Target, a DUF3024 family protein from Algoriphagus: MAFSKEHLRDIESSLTIWLALRRPDEEIRNKLDLGYTIKGQDIFLEEVRPIWNKPSESMRNPFAKIKYEKSTDLWKIYWMRGNLKWAAYEPKAEVVKLELALEEIVNDPIIVFLGRCIKPVLFLSGSLL

Starting design, a 72-residue minibinder: QPPLFKILDAEQVQNEDGQPVFRVTAQDENGKIYYGYSTDELDEGDQNKFVRLIAEDDPDDSYLMKFRVIEQ

This is the structural model for those sequences.
């Protein structure tokens, strides 16, 4: 099952805004960047690193999954454990809007999304408002 | 015959039972990149080598493929 065309447009608009706010500084992007992939009704947030000698391609490492449940109209949040299994994000497992999921993942109060996937420098520079 | 993949990256992690699991990034003959894991051993020594893999969908993970190594 996949998102409707209209729903997908809204989702990609929200993700574009999120990326604009959260991408690391240009000097860091050559080594580590953020991205997303949509598969069915799952949105994966990814750590993105360039492939040596192939500047048009990247290696991607998913660290968060946001799943839309059409039957409830709710968004479920998951994080990638070190054993490569998705676990429900217990502090706030479900939200009513995609933007609330993105906000929670950025805040990361229990340090399960970005602390594993990005260097402490990005977290410390999170003093930006 | 299972297709050949070039191993772009391999990293050992542990599952819940402490058993090794290998995070694998692999590229097929057409240049398409696949992200997955293997319970068969694939490590840094296999990087940039060609290995015959079966890539299977994982019913519990729409992102990571399950790889099975056919040749050692």
């Amino acid at each position: 099952m996949a998102f409707s065309k209209e729903h997908l447009r809204d989702i990609e608009s929200s993700l574009t805004i999120w990326l604009a706010l959260r991408r690391p500084d240009e000097e860091i992007r050559n080594k580590l960047d953020l991205g997303y992939t949509i598969k069915g009704q799952d949105i994966f947030l990814e750590e993105v690193r360039p492939i040596w000698n192939k500047p048009s391609e990247s290696m991607r490492n998913p660290f968060a999954k946001i799943k839309y449940e059409k039957s409830t109209d709710l968004w479920k949040i998951y994080w990638m454990r070190g054993n490569l299994k998705w676990a429900a994000y217990e502090p706030k497992a479900e939200v009513v809007k995609l933007e609330l999921a993105l906000e929670e993942i950025v805040n990361d109060p229990i340090i399960v999304f970005l602390g594993r996937c990005i260097k402490p420098v990005l977290f410390l520079s999170g003093s930006l408002l | 015959q299972p297709p050949l993949f070039k191993i772009l990256d391999a990293e050992q992690v542990q599952n819940e039972d402490g058993q090794p699991v290998f995070r694998v990034t692999a590229q097929d003959e057409n240049g398409k990149i696949y992200y997955g894991y293997s319970t068969d051993e694939l490590d840094e020594g296999d990087q940039n080598k060609f290995v015959r893999l079966i890539a299977e969908d994982d019913p519990d993970d729409s992102y990571l493929m399950k790889f099975r190594v056919i040749e050692q």

The site lies mostly on the target's strands. It mixes nonpolar and aromatic residues (Phe44, Met59, Pro62, Met80, Leu84, Trp86) with charged and polar ones (Asp42, Glu46, Asn61, Arg81, and Glu57 and Asn83 in loops). Nothing here is measured: all structures and effects on binding come from a model. Each trial alters the parent, the best design so far.

## Trial 1: p.Asp61Pro

In a binder loop, Asp61 rests against the target's Trp86 and hydrogen-bonds to it. Proline here is predicted to weaken binding greatly, and the model finds no reliable pose. Its side chain cannot accept a hydrogen bond, and its ring may distort the loop.

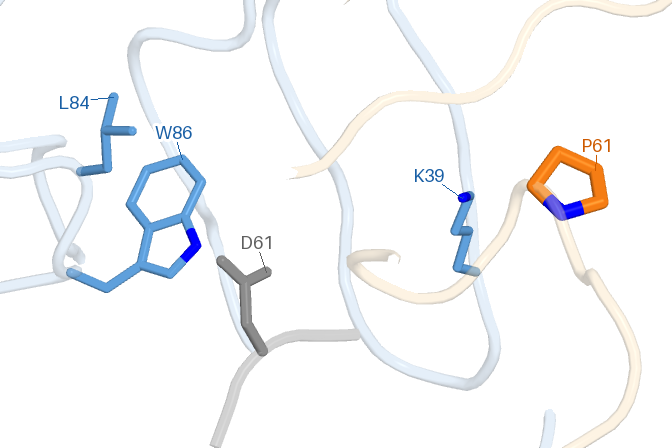
p.Asp61Pro overlaid on the parent's pose near Lys39, Leu84 and Trp86, with the old side chain gray, the new one orange and target residues blue. In every panel, a dashed line is a polar contact in that particular model; a bond that most other predictions lack is treated as absent in the text.

## Trial 2: p.Tyr35Arg+p.Asp40Glu

Tyr35, on the binder's third strand, lies against target Met59 and Arg60 and hydrogen-bonds to the backbone of Ser58 and Arg60. Loop residue Asp40 has no lasting target contact. The calculation disfavors the pair, leaving the docking uncertain. Replacing the ring with a positive charge near Arg60 is a plausible cause, though neither change is tested alone.

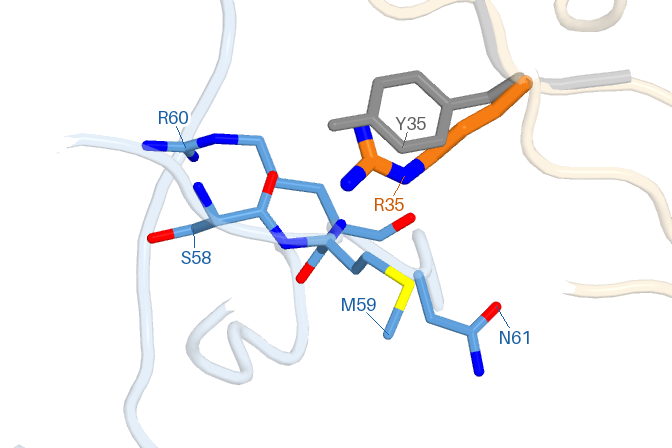
p.Tyr35Arg overlaid on the parent's pose beside target Ser58, Met59, Arg60 and Asn61.

## Trial 3: p.Asp61Glu

This change lengthens the binder's contact with Trp86 by one methylene and keeps its charge. The variant is predicted to bind much worse, with no dependable placement. Together with the proline result, this suggests that the loop needs aspartate's particular reach and shape.

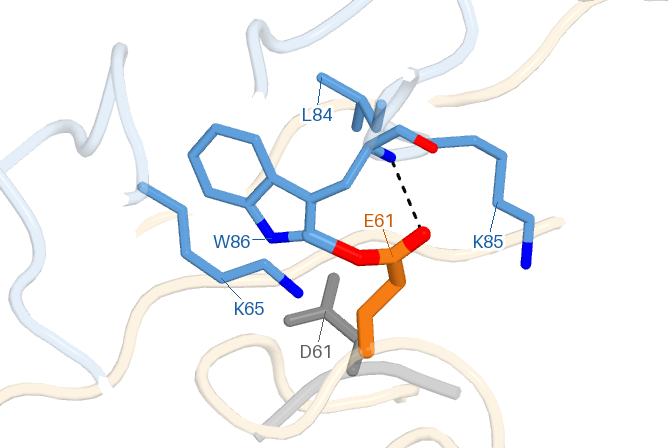
p.Asp61Glu with target Lys65, Leu84, Lys85 and Trp86.

## Trial 4: p.Val21Leu

Val21, on the binder's second strand, only grazes target Leu84. Leucine is predicted to strengthen binding, and this variant becomes the parent. Leu21 sits against both Asn83 and Leu84, so the longer nonpolar side chain probably fills space that valine leaves open.

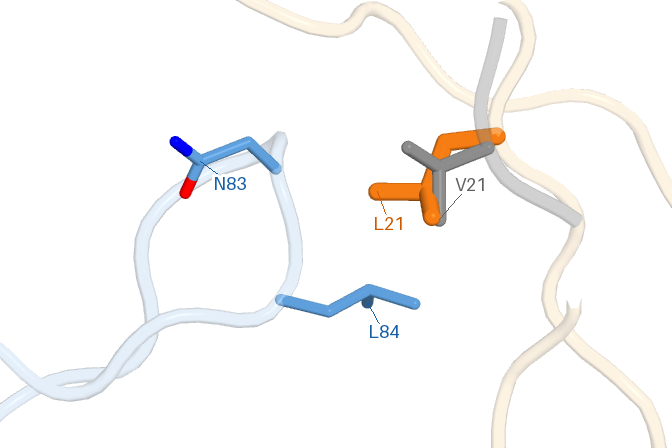
p.Val21Leu beside target Asn83 and Leu84.

## Trial 5: p.Glu16Gln+p.Phe22Asp

Binder loop residue Glu16 forms a salt bridge with target Arg81, while Phe22, on the second strand, scarcely reaches Leu84. By the model, the variant is far less likely to bind, and its pose is unresolved. Glutamine gives up the salt bridge and aspartate replaces a hydrophobic ring; either could be responsible.

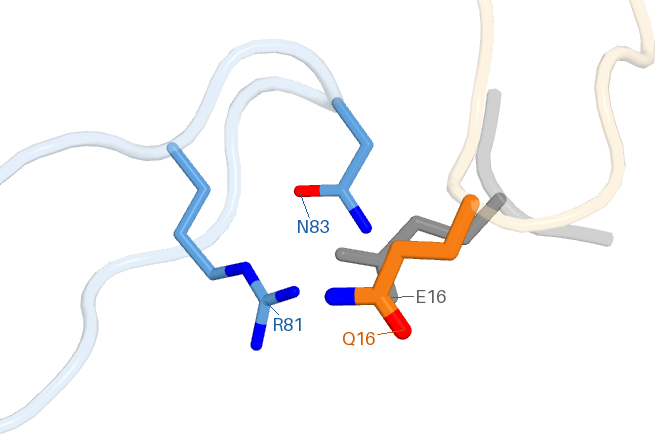
p.Glu16Gln overlaid on the parent's pose near target Arg81 and Asn83.

## Trial 6: p.Phe22Asp

Here binder Phe22, with its marginal Leu84 contact, changes alone. This is enough to strongly destabilize the predicted complex, which has no settled arrangement. So faint a contact does not explain the loss; the ring may instead support the binder's own fold. The cost of p.Glu16Gln remains unknown.

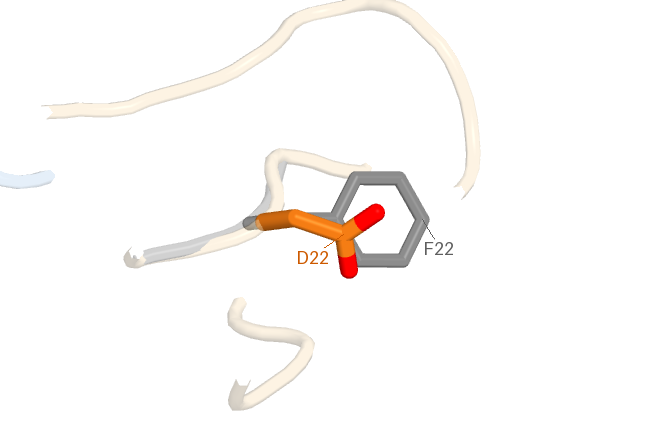
p.Phe22Asp overlaid on the parent's pose, with no target residue close enough to draw.

## Trial 7: p.Ser62Tyr

Binder loop residue Ser62 hydrogen-bonds to target Asp42 and, through its backbone, to Lys39. Tyrosine is heavily disfavored by the calculation, and no convincing pose emerges. Its bulky ring probably cannot fit where serine's small hydroxyl meets Asp42.

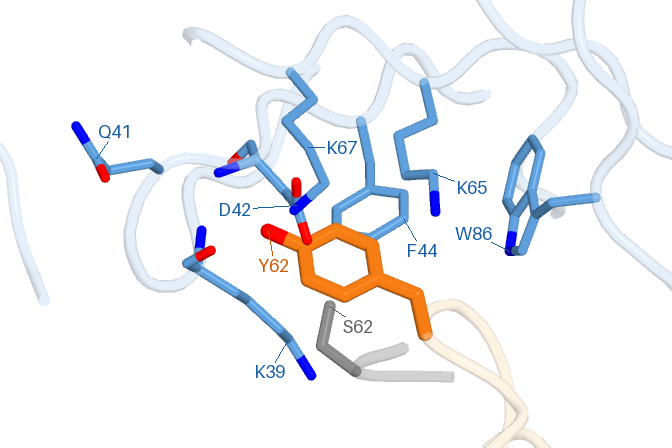
p.Ser62Tyr overlaid on the parent's pose among target residues including Lys39, Asp42, Phe44 and Trp86.

## Trial 8: p.Arg23Leu+p.Ile33Glu

On the binder's second and third strands, Arg23 leans on target Leu84 and Ile33 on Glu57. Together the changes are predicted to weaken binding sharply, and the model cannot place the binder with confidence. Glu33 may repel Glu57, but the loss of arginine's long side chain could also matter.

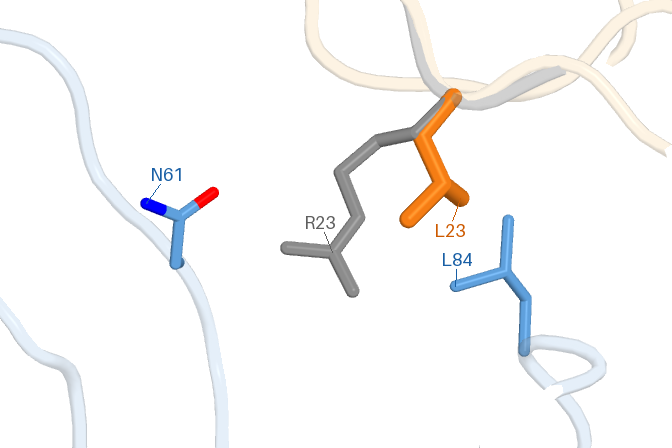
p.Arg23Leu overlaid on the parent's pose near target Asn61 and Leu84.

## Trial 9: p.Tyr63Pro

From a binder loop, Tyr63 nestles against target Phe44, Glu46 and Pro62 and hydrogen-bonds to Glu46. Predicted binding is far worse with proline, and the docking becomes unreliable. The likely cost is the loss of both aromatic surface and hydroxyl, perhaps with added backbone strain.

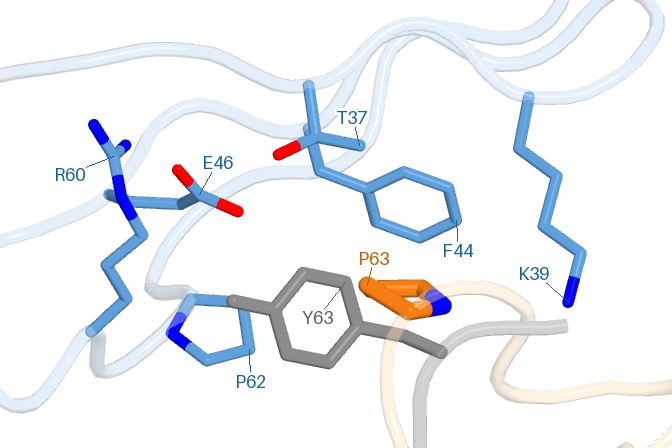
p.Tyr63Pro with target residues including Phe44, Glu46 and Pro62.

## Trial 10: p.Leu21Tyr+p.Leu64Glu

Binder Leu21 contacts target Asn83 and Leu84, and loop residue Leu64 contacts Met80. The model rates this variant much less likely to bind and offers no trustworthy pose. Tyrosine may overfill the space that suits leucine, or glutamate may put a charge against nonpolar Met80; the two effects cannot be separated.

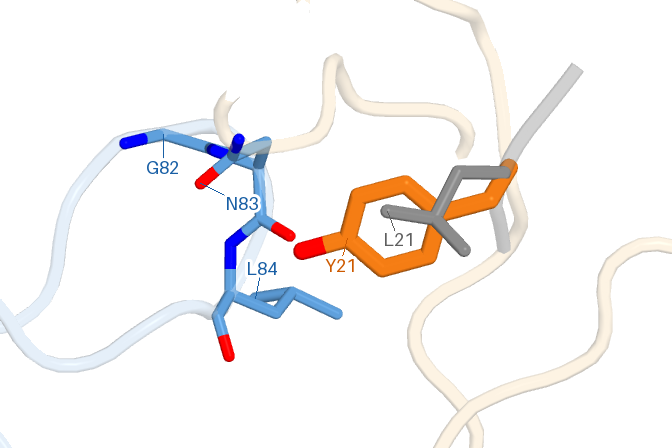
p.Leu21Tyr overlaid on the parent's pose beside target Gly82, Asn83 and Leu84.

## Trial 11: p.Tyr63Thr

Threonine offers a smaller hydroxyl-bearing side chain in place of the binder tyrosine that meets Phe44, Glu46 and Pro62. The change is predicted to destabilize the complex severely, with no clear binding mode. Threonine is probably too short to reach Glu46 or cover the nonpolar patch, so proline's rigidity need not explain the earlier loss.

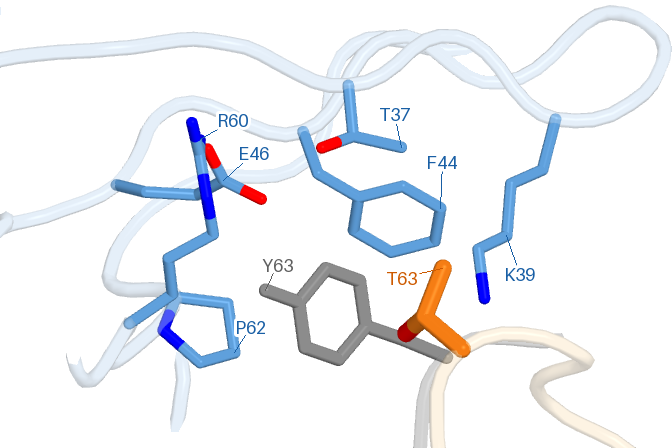
p.Tyr63Thr overlaid on the parent's pose near target Phe44, Glu46 and Pro62.

## Trial 12: p.Arg23Glu+p.Tyr63Trp

These changes reverse the charge of binder Arg23, beside target Leu84, and enlarge the ring that contacts Phe44, Glu46 and Pro62. The calculation strongly disfavors them and does not settle on a pose. Tryptophan lacks tyrosine's hydroxyl and may fit poorly, but the charge reversal prevents a verdict on it alone.

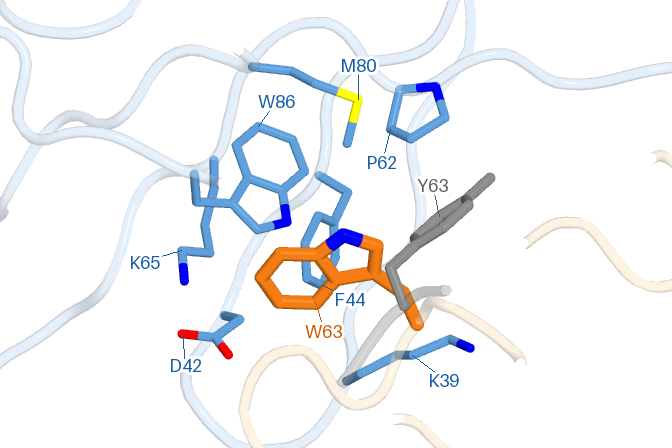
p.Tyr63Trp overlaid on the parent's pose among target residues including Phe44, Pro62, Met80 and Trp86.

## Trial 13: p.Val13Leu+p.Glu16Asp

Val13, on the binder's first strand, touches target Leu84, and Glu16 pairs with Arg81. The variant is predicted to bind better, and both changes pass into the new parent.

Leu13 stays against Leu84, while Asp16 keeps the Arg81 salt bridge, adds one to Lys85 and hydrogen-bonds to Asn83. Elsewhere, binder Arg23 gains a hydrogen bond to Asn61 and Leu64 meets Leu84, though Ile33 leaves Glu57. The shorter acid may sit better among these polar partners, and leucine may cover Leu84 more fully; neither can be credited alone.

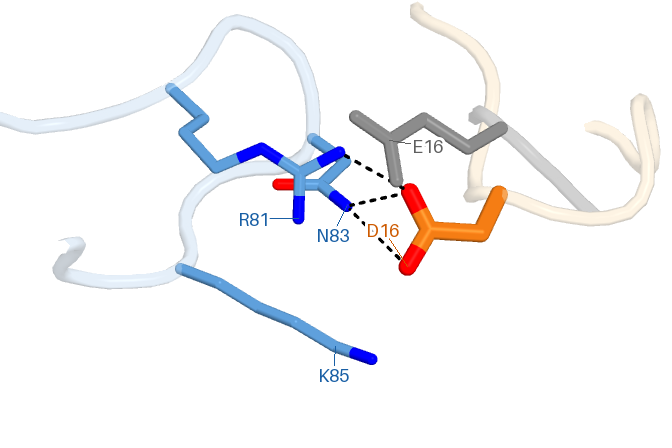
p.Glu16Asp with target Arg81, Asn83 and Lys85.

## Trial 14: p.Leu8Ser+p.Gln27Trp

Leu8, on the binder's first strand, brushes target Ile51 and Met59, and Gln27, on the second, hydrogen-bonds to Glu57. A large drop in binding is predicted, with the binder's position left in doubt. Tryptophan may crowd Glu57 and break that bond, while serine removes nonpolar surface near Met59.

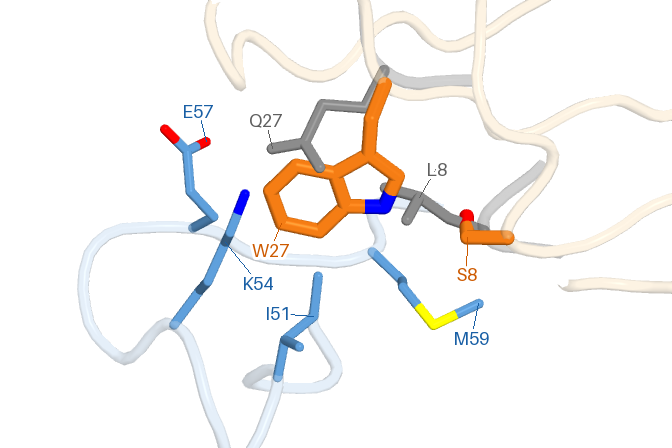
p.Gln27Trp and p.Leu8Ser with target Ile51, Lys54, Glu57 and Met59.

## Trial 15: p.Thr25Asn

Thr25, on the binder's second strand, lies against target Met59. Asparagine is predicted to stabilize the complex and is carried forward.

Asn25 keeps the Met59 contact and adds a hydrogen bond to Asn61, which its amide probably reaches more easily than threonine's hydroxyl. Binder Ile33 now rests on Glu57, Ser58 and Met59. In exchange, Arg23 loses its bond to Asn61, Tyr35 its bond to the Ser58 backbone, and Leu21 its contact with Asn83.

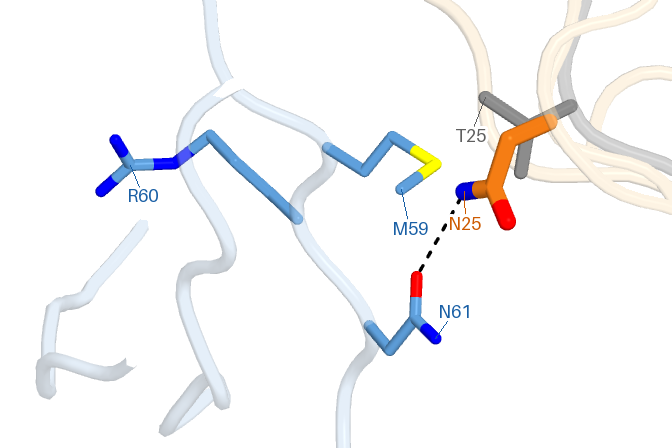
p.Thr25Asn beside target Met59, Arg60 and Asn61.

## Trial 16: p.Asp16Ala+p.Gly36Leu

Binder Asp16 forms a salt bridge with target Arg81 and a hydrogen bond with Asn83, while Gly36, on the third strand, just skims Leu84. The pair is predicted to bind far worse and yields no credible pose. Alanine can make neither polar interaction, and leucine may not fit in glycine's space, so the cause is ambiguous.

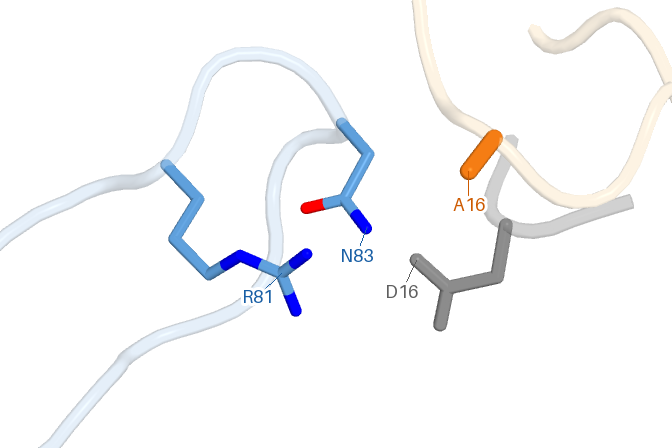
p.Asp16Ala overlaid on the parent's pose near target Arg81 and Asn83.

## What the target wants

The best design comes from trial 15 and carries p.Val13Leu+p.Glu16Asp+p.Val21Leu+p.Thr25Asn. It is predicted to bind far better than the starting design, with a confidently modelled interface.

Final design: QPPLFKILDAEQLQNDDGQPLFRVNAQDENGKIYYGYSTDELDEGDQNKFVRLIAEDDPDDSYLMKFRVIEQ

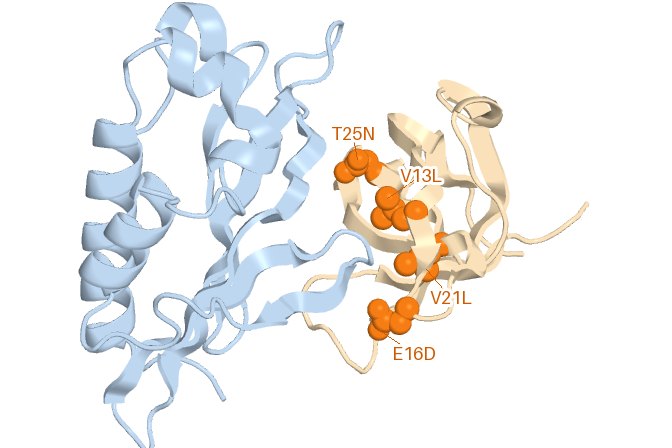
The final complex, with the target pale blue, the binder pale orange and the side chains that differ from the start shown as orange spheres.

The predictions favor hydrophobic cover for two target residues. Leu84 is met by binder Leu13, Leu21, Arg23 and Tyr37, and Met59 by Leu8, Asn25 and Ile33. Around these, they favor polar side chains of matching reach: Asp16 for the target's Arg81 and Asn83, Asn25 for Asn61, and Gln27 for Glu57. Binder Tyr35 lies against Asn61 and Pro62, although its role, like several others, is probed only in a paired change.

Single changes give the clearest guidance. The model prefers leucine to valine at binder position 21 and asparagine to threonine at 25. It also favors keeping Asp61 for target Trp86, a small Ser62, and Tyr63 for Phe44, Glu46 and Pro62. It argues against proline, a longer acid at 61, bulk at 62 or a small side chain at 63 in that loop, and against aspartate in place of Phe22, even though that ring hardly meets the target.